Edits to an antibody Fv against an RNase H1/viroplasmin domain-containing protein

The target was an RNase H1/viroplasmin domain-containing protein from Bacillota, possibly a single domain of it: MAKKKIYAVRKGHKTGLFYTWDECKKAVHGYSGAEYKGFLTKEEAEAFLNIGAAKIITNKNSSRQQLV

The starting Fv, numbered sequentially along VH and along VL, was: VH: EVQLQQSGAEIVRSGASVKLSCAASGFNVGDNFVHWVKQRPEQGLEWIGWILASYGNIAYAPKFQGKATMTADTSSNTAYLQLSRLTSEDTAVYFCNGTQEDEDGETYSYWGQGTTLTVSS VL: DVLMTQTPLSLPVSLGDQASISCRSSQSLVQNDDHIFLEWYLQKPGQSPKLLIYKASDRASGVPDRFSGSGSGTDFTLKISRVEAEDLGVYYCFQDLKIPPTFGGGTKLEIK

Predicted complex (target, then binder):
């Protein structure tokens, strides 16, 4: 049984965290130079978005999946 | 139950245009990828393009840029494929295909019954 | 474009035989997370294609367990452990990792 992943998109039609591949695919498919990666934990995904382990994502810009 | 109902067979003159439809029920055309696929008589499957209306995104295979135009009407839940400047090369069956994944990553792929287009000289 | 090469082009079998179909891609279909962007479809005579396998090895809903997919990277195989009459038709592999998505040329499974 494959573990569910959380996807972090740095560059795409939309950026941020996505909790299914379906939603991540919508955010990156067809985008030239897309940058994204799947992670087993939210903490790892958030670190990928900030490029540094010390970065803090504010609650106002939560990593919730967003439509358009 | 998901159904993709395609428009009826067409016989169209060379040089003209045609617009094929794919009406969905149980599947949201606006929120999901809708693909179009061509199959010439006794030949394999060719991918034409996909449309993702919620993002305003469209992709075409290079062979079909300038030939095919895909649109979607979210109020009628219907996808369209327009083919222009028809030639005998366009005689084929055209399928619409809707795809989605559930929360567990299972892929669902739904196909219309196909529309036969015959281009007469 | 990713070229998808299927072998054999035609596969005559007797009912109850095992069948094996190969698909080779010109580029890897595995992304960063070991997800494999390879699907198998069956098109029965006079019908639309139907999804059999996704992610190279996962059976779609309602597909009998006599169908199995395997492989990673560029080399993929579809096996049917005991061919039944309802299995005849044309099998296609399909990749949707690179744009444009591409189909293999097809393998016709014939009952003989």
């Amino acid at each position: 049984m494959a573990k569910k992943k959380i996807y972090a998109v740095r560059k795409g039609h939309k950026t941020g965290l996505f909790y299914t591949w379906d939603e991540c695919k919508k955010a990156v498919h067809g985008y030239s130079g897309a940058e994204y990666k799947g992670f087993l934990t939210k903490e790892e995904a958030e670190a990928f978005l900030n490029i540094g382990a010390a970065k803090i994502i504010t609650n106002k810009n939560s990593s919730r999946q967003q439509l358009v | 139950e998901v159904q993709l109902q395609q428009s009826g067979a067409e016989i169209v003159r060379s040089g003209a245009s045609v617009k094929l439809s794919c009406a969905a029920s149980g599947f949201n055309v606006g929120d999901n990828f809708v693909h179009w696929v061509k199959q010439r008589p006794e030949q394999g499957l060719e991918w034409i393009g996909w449309i993702l209306a919620s993002y305003g995104n469209i992709a075409y295979a290079p062979k079909f840029q300038g030939k095919a135009t895909m649109t979607a009407d979210t109020s009628s839940n219907t996808a369209y494929l327009q083919l222009s400047r028809l030639t005998s090369e366009d005689t084929a069956v055209y399928f619409c295909n809707g795809t989605q994944e559930d929360e567990d990553g299972e892929t669902y792929s739904y196909w219309g019954q196909g529309t036969t287009l015959t281009v007469s000289s | 474009d990713v070229l998808m090469t299927q072998t054999p082009l035609s596969l005559p079998v007797s009912l109850g035989d095992q069948a094996s179909i190969s698909c080779r891609s010109s580029q890897s279909l595995v992304q960063n997370d070991d997800h494999i962007f390879l699907e198998w479809y069956l098109q029965k005579p006079g019908q639309s294609p139907k999804l059999l396998i996704y992610k190279a090895s996962d059976r779609a809903s309602g597909v009998p367990d006599r169908f199995s997919g395997s492989g990673s990277g560029t080399d993929f195989t579809l096996k049917i452990s005991r061919v039944e009459a309802e299995d005849l038709g044309v099998y296609y592999c399909f990749q949707d990792l690179k744009i444009p998505p591409t189909f293999g040329g097809g393998t016709k499974l014939e009952i003989k």

All structures and binding outcomes were computed predictions rather than measurements.

In round 1, the predicted outcome for tyrosine in place of VH Gln100 and isoleucine in place of VL Gln31 was a loss against the reference (the best design so far). Gln100 had only grazed target Asp22, whereas Gln31 had packed against and hydrogen-bonded to target Tyr36. The variant could not be placed reliably, but isoleucine's lack of a polar group may have mattered.

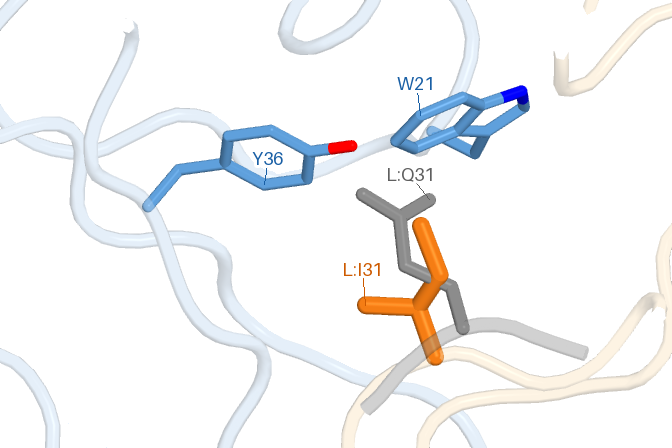
Isoleucine in place of VL Gln31 near target Trp21 and Tyr36, with the old side chain gray, the new one orange and target residues blue. Throughout, dashed lines are the polar contacts of just the one model drawn; some don't hold up in repeat predictions, and the text doesn't count them.

The round 2 mutant, with leucine in place of VH Phe33 and tyrosine in place of both VH Asn57 and VL Asn32, was expected to bind far less avidly than the reference. Phe33 had rested against target Lys25, Lys26 and His29, Asn57 had hydrogen-bonded to target His13, and Asn32 had been peripheral. With the new geometry uncertain, lost aromatic packing was only one possible cause.

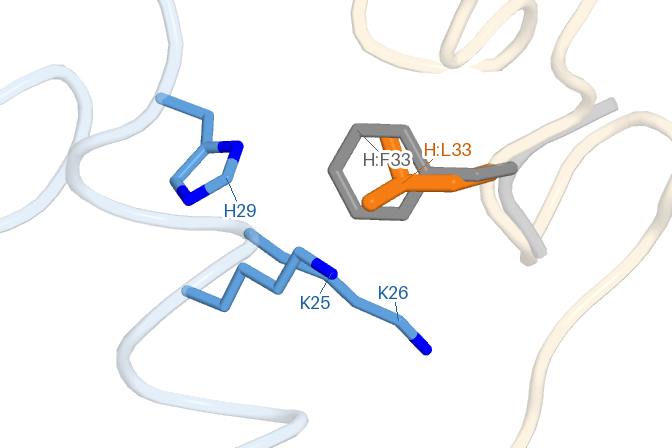
Leucine in place of VH Phe33, with target Lys25, Lys26 and His29.

In round 3, with isoleucine in place of VH Tyr55, lysine in place of VL Asp96 and threonine in place of VL Ile99, the predicted hold on the target loosened. Tyr55 had covered target His13, Lys14, Lys26 and Ala27, while Ile99 had made little contact. Asp96 had formed a salt bridge with target Lys25, so lysine may have brought repulsion, although no dependable structure emerged.

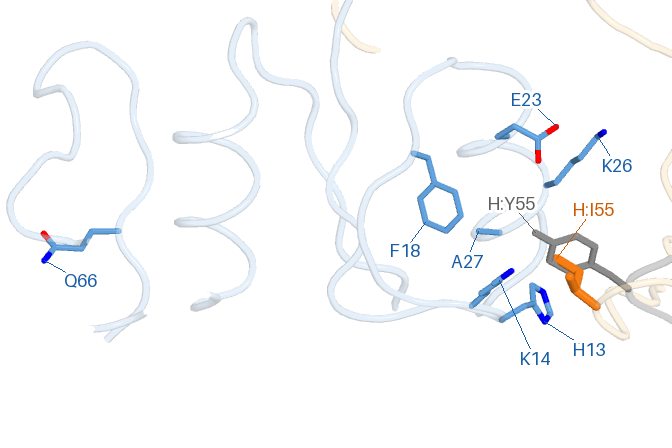
Isoleucine in place of VH Tyr55, with target His13, Lys14, Lys26 and Ala27.

When round 4 put glutamine in place of VH Asn32, leucine in place of VH Phe33 and tyrosine in place of VL Asp96, binding was predicted to be much poorer. Asn32 had merely brushed target Lys26. The complex was unresolved, but removing both the ring and the carboxylate that had met target Lys25 and His29 was plausibly costly.

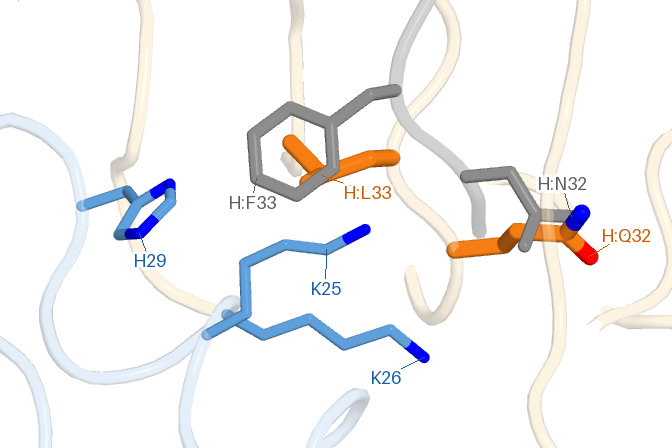
Leucine in place of VH Phe33 and glutamine in place of VH Asn32, with target Lys25, Lys26 and His29.

In round 5, glutamate in place of VH Tyr55, arginine in place of VH Glu101 and phenylalanine in place of VL Gln31 amounted to a large predicted setback. Glu101 had leaned on target Asp22 and bonded to it through its own backbone. All three edits replaced contacting residues, and no trustworthy pose indicated which was responsible.

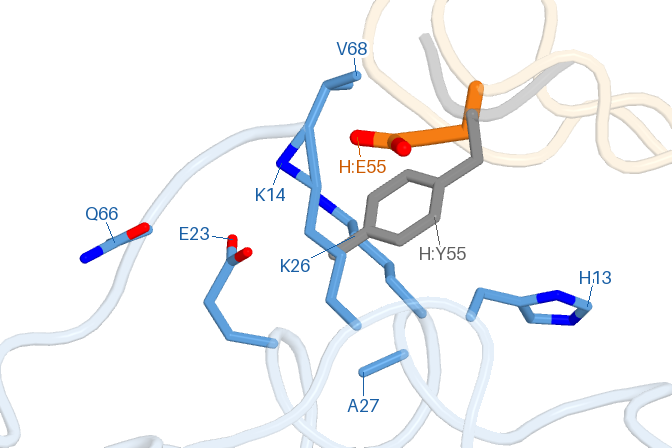
Glutamate in place of VH Tyr55, overlaid on the reference pose, with target His13, Lys14 and Lys26.

In round 6, the computed outcome for glutamate in place of VH Tyr55 and histidine in place of VL Gln31 was a wash. Glu55 traded broad packing for a salt bridge with target Lys14, and VL His31 still lay against target Tyr36 without the hydrogen bond. The charge pair, with new contacts from VH Trp50 and Asn57, may have offset the losses.

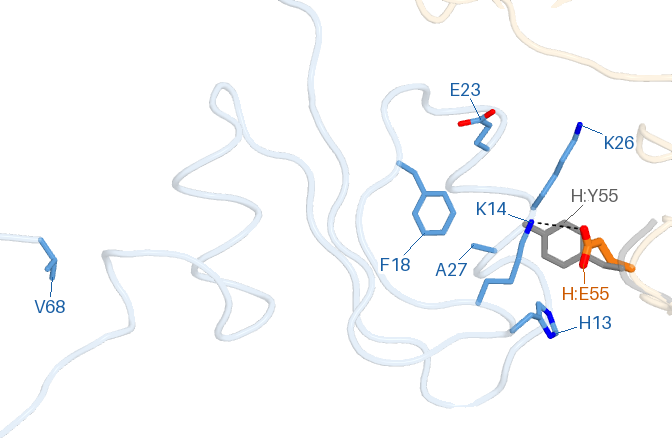
Glutamate in place of VH Tyr55, with target His13, Lys14, Lys26 and Ala27.

The round 7 mutant, with tyrosine in place of VH Leu52 and tryptophan in place of VL Asn32, was expected to bind much more weakly than the reference. Leu52 had sat against target Lys26, and Asn32 had skimmed target Tyr36 and Lys37. The larger rings may have crowded the interface, though their placement was uncertain.

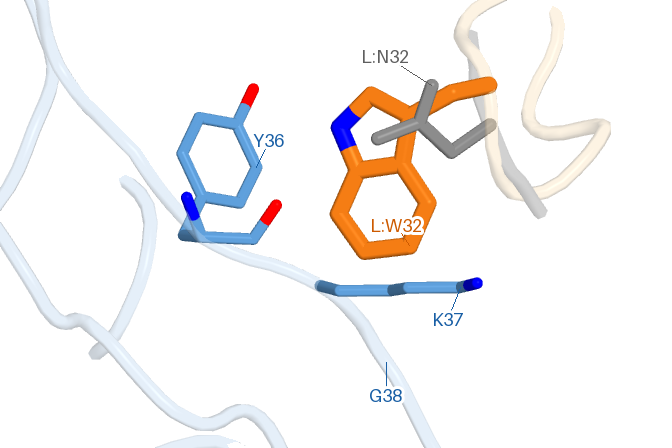
Tryptophan in place of VL Asn32, overlaid on the reference pose, with target Tyr36, Lys37 and Gly38.

In round 8, with isoleucine in place of VH Leu52 and proline in place of VH Ser54, the modelled grip loosened. Ser54 had made no lasting contact. No clear binding mode was found, but beta branching could have disturbed packing against target Lys26, or proline could have reshaped the loop.

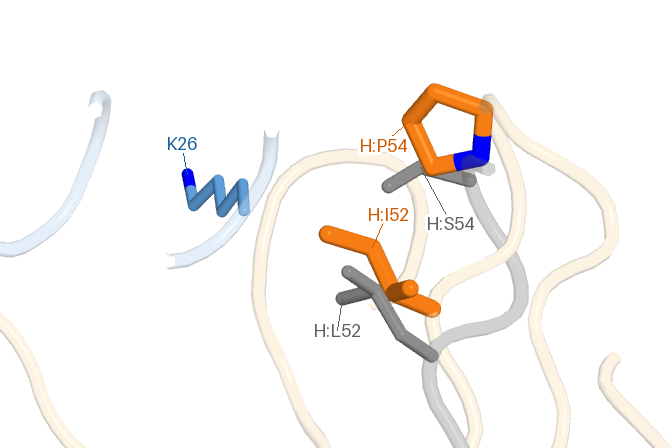
Isoleucine in place of VH Leu52 and proline in place of VH Ser54, with target Lys26.

When round 9 put lysine in place of VH Glu101, valine in place of VL Gln31 and methionine in place of VL Asp96, predicted binding was far poorer. The new contacts were unknown, but neither VL replacement could have preserved the polar side-chain links to target Tyr36 and Lys25, which probably contributed.

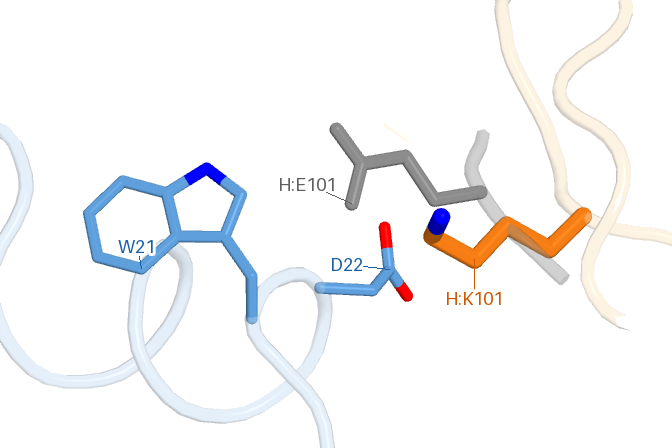
Lysine in place of VH Glu101, overlaid on the reference pose, with target Trp21 and Asp22.

In round 10, serine in place of VL Asn32, glutamate in place of VL Asp33 and tryptophan in place of VL Asp96 were predicted to make little difference, so the starting design remained the reference. The first two gave up only marginal contacts. Trp96 packed against target Lys25 and His29 and bonded to the latter through its own backbone. This, with added hydrogen bonds from VH Asn57, perhaps compensated for the missing salt bridge.

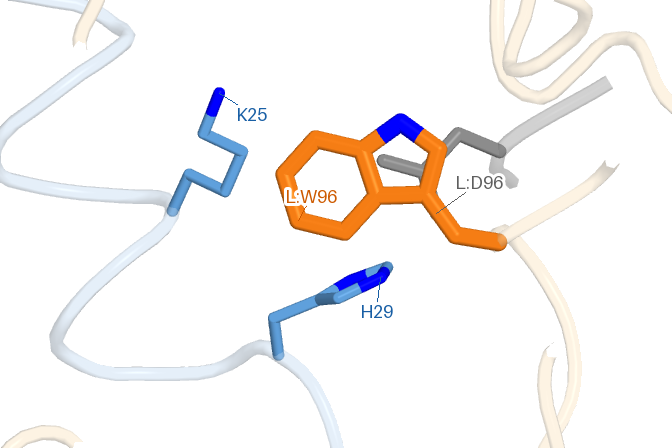
Tryptophan in place of VL Asp96, with target Lys25 and His29.

In round 11, the predicted outcome for tyrosine in place of VH Gly30, arginine in place of VH Asn57 and tyrosine in place of VH Glu101 was a gain, and all three entered the reference. Tyr30 made no persistent contact. Arg57 kept the interactions with target His13 and reached the backbone of target His29. Tyr101 spread across target Trp21, Asp22 and Lys25, hydrogen-bonding to the lysine. A neutral ring may have suited this helix better than a carboxylate beside target Asp22, but no edit was tested alone.

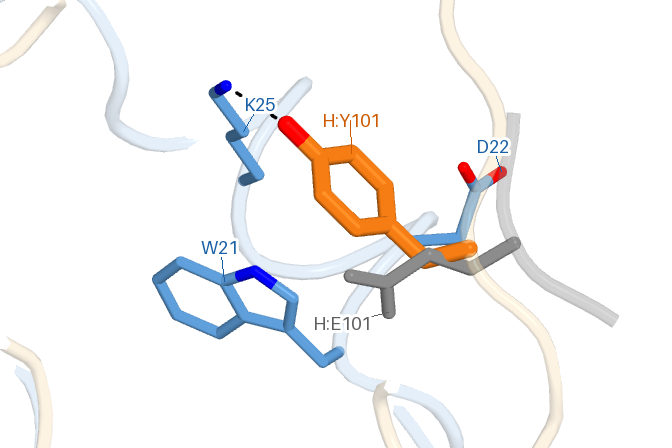
Tyrosine in place of VH Glu101, with target Trp21, Asp22 and Lys25.

The round 12 mutant, with glutamate in place of VL Asp34 and alanine in place of VL Pro101, was expected to bind more avidly than the reference, and replaced it. Asp34 had not engaged the target steadily, whereas Glu34 formed a salt bridge with target Lys5, lay along target Tyr36 and Lys37, and hydrogen-bonded to the backbone of target Gly38. One extra methylene apparently supplied the reach. VL Asn32 also gained a bond to the backbone of target Ala34. VL position 101 stayed out of contact, though an indirect contribution remained possible.

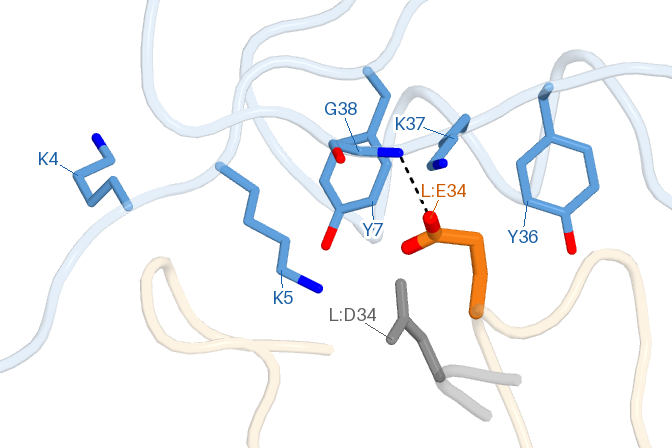
Glutamate in place of VL Asp34, with target Lys5, Tyr36, Lys37 and Gly38.

In round 13, with arginine in place of VH Tyr101, lysine in place of VL Glu34 and histidine in place of VL Phe37, the predicted hold loosened sharply. Arg101 met target Trp21 and made a backbone bond to target Asp22, but lost the ring's wider packing. His37 retained target Trp21 but not His29. VL Lys34 kept none of glutamate's contacts, perhaps repelled by target Lys5 and Lys37.

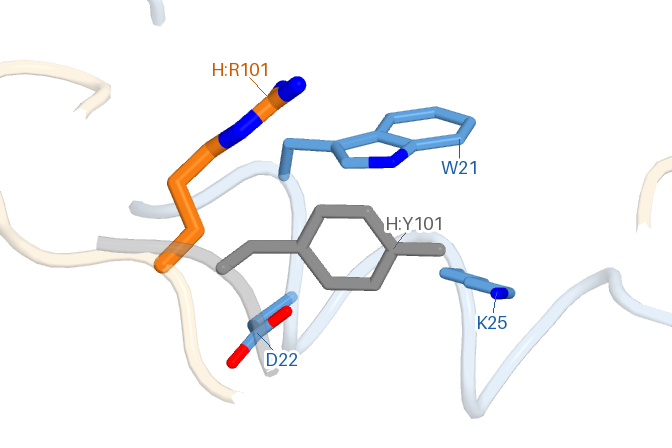
Arginine in place of VH Tyr101, with target Trp21, Asp22 and Lys25.

When round 14 put serine in place of VH Asn28, leucine in place of VH Thr107 and histidine in place of VL Lys98, binding was predicted to be better, and all three were carried forward. None of these positions consistently touched the target before or after. VL His35 gained a hydrogen bond to target Trp21, and VH Tyr101 exchanged its bond to target Lys25 for a backbone bond to target Asp22. These shifts did not clearly explain the gain.

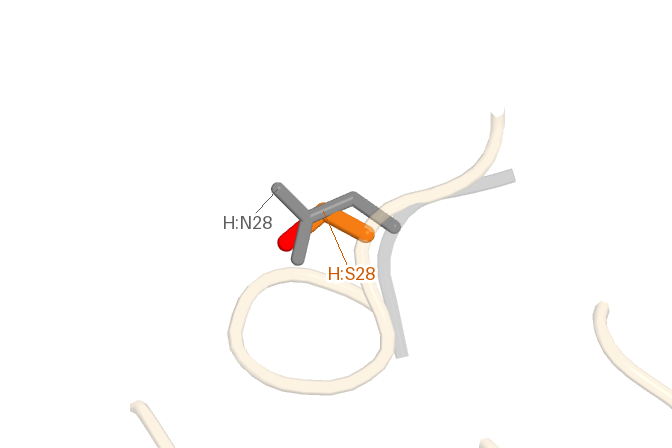
Serine in place of VH Asn28, with no target residue near enough to draw.

In round 15, tyrosine in place of VH Phe33, glycine in place of VL Asn32 and aspartate in place of VL Glu34 were a predicted setback. Tyr33 hydrogen-bonded to target His29 but no longer packed against target Lys25 and Lys26, and Gly32 lacked the bond to target Ala34. The shorter VL Asp34 disengaged. Neighbouring VL Asp33 took over contacts with target Lys5 and Lys37, apparently without making up the difference.

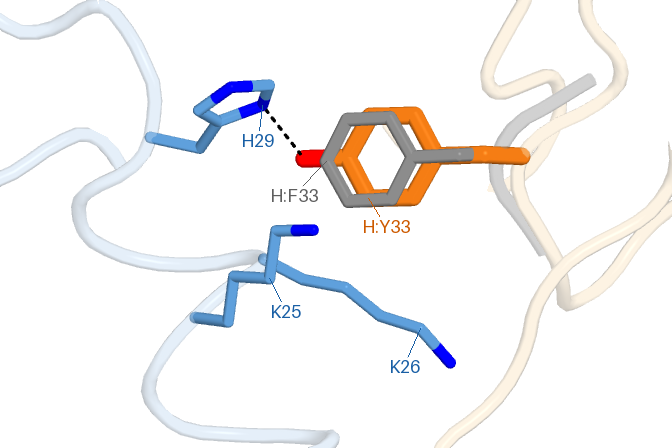
Tyrosine in place of VH Phe33, with target Lys25, Lys26 and His29.

The best design, predicted to bind far better than the start, combined the edits of rounds 11, 12 and 14: VH: EVQLQQSGAEIVRSGASVKLSCAASGFSVYDNFVHWVKQRPEQGLEWIGWILASYGRIAYAPKFQGKATMTADTSSNTAYLQLSRLTSEDTAVYFCNGTQYDEDGELYSYWGQGTTLTVSS VL: DVLMTQTPLSLPVSLGDQASISCRSSQSLVQNDEHIFLEWYLQKPGQSPKLLIYKASDRASGVPDRFSGSGSGTDFTLKISRVEAEDLGVYYCFQDLHIPATFGGGTKLEIK

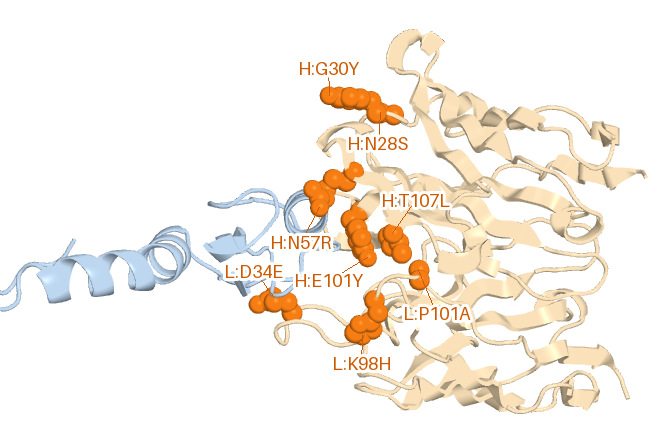
The final complex, with the target pale blue, the binder pale orange and side chains differing from the start as orange spheres.

Because edits always came in groups, preferences at single positions remained inferences. The predictions favored aromatic packing along the target's helical stretch from Trp21 to the adjoining His29, supplied by VH Phe33, Trp50, Tyr55 and Tyr101 and VL His35 and Phe37, with VH Leu52 alongside. They favored acids able to reach target lysines, namely VL Glu34 for Lys5 and VL Asp96 for Lys25. Hydrogen bonds from VH Arg57 to target His13, and from VL Gln31 and Asn32 to target Tyr36 and Ala34, completed the pattern. Glutamate at VH 55 and tryptophan at VL 96 were each tolerated in one combination. The predictions disfavored combinations that put positive charge at VH 101, VL 34 or VL 96, shortened VL Glu34, replaced VH Phe33 or Leu52, or placed nonpolar residues at VL 31 or bulky rings at VL 32.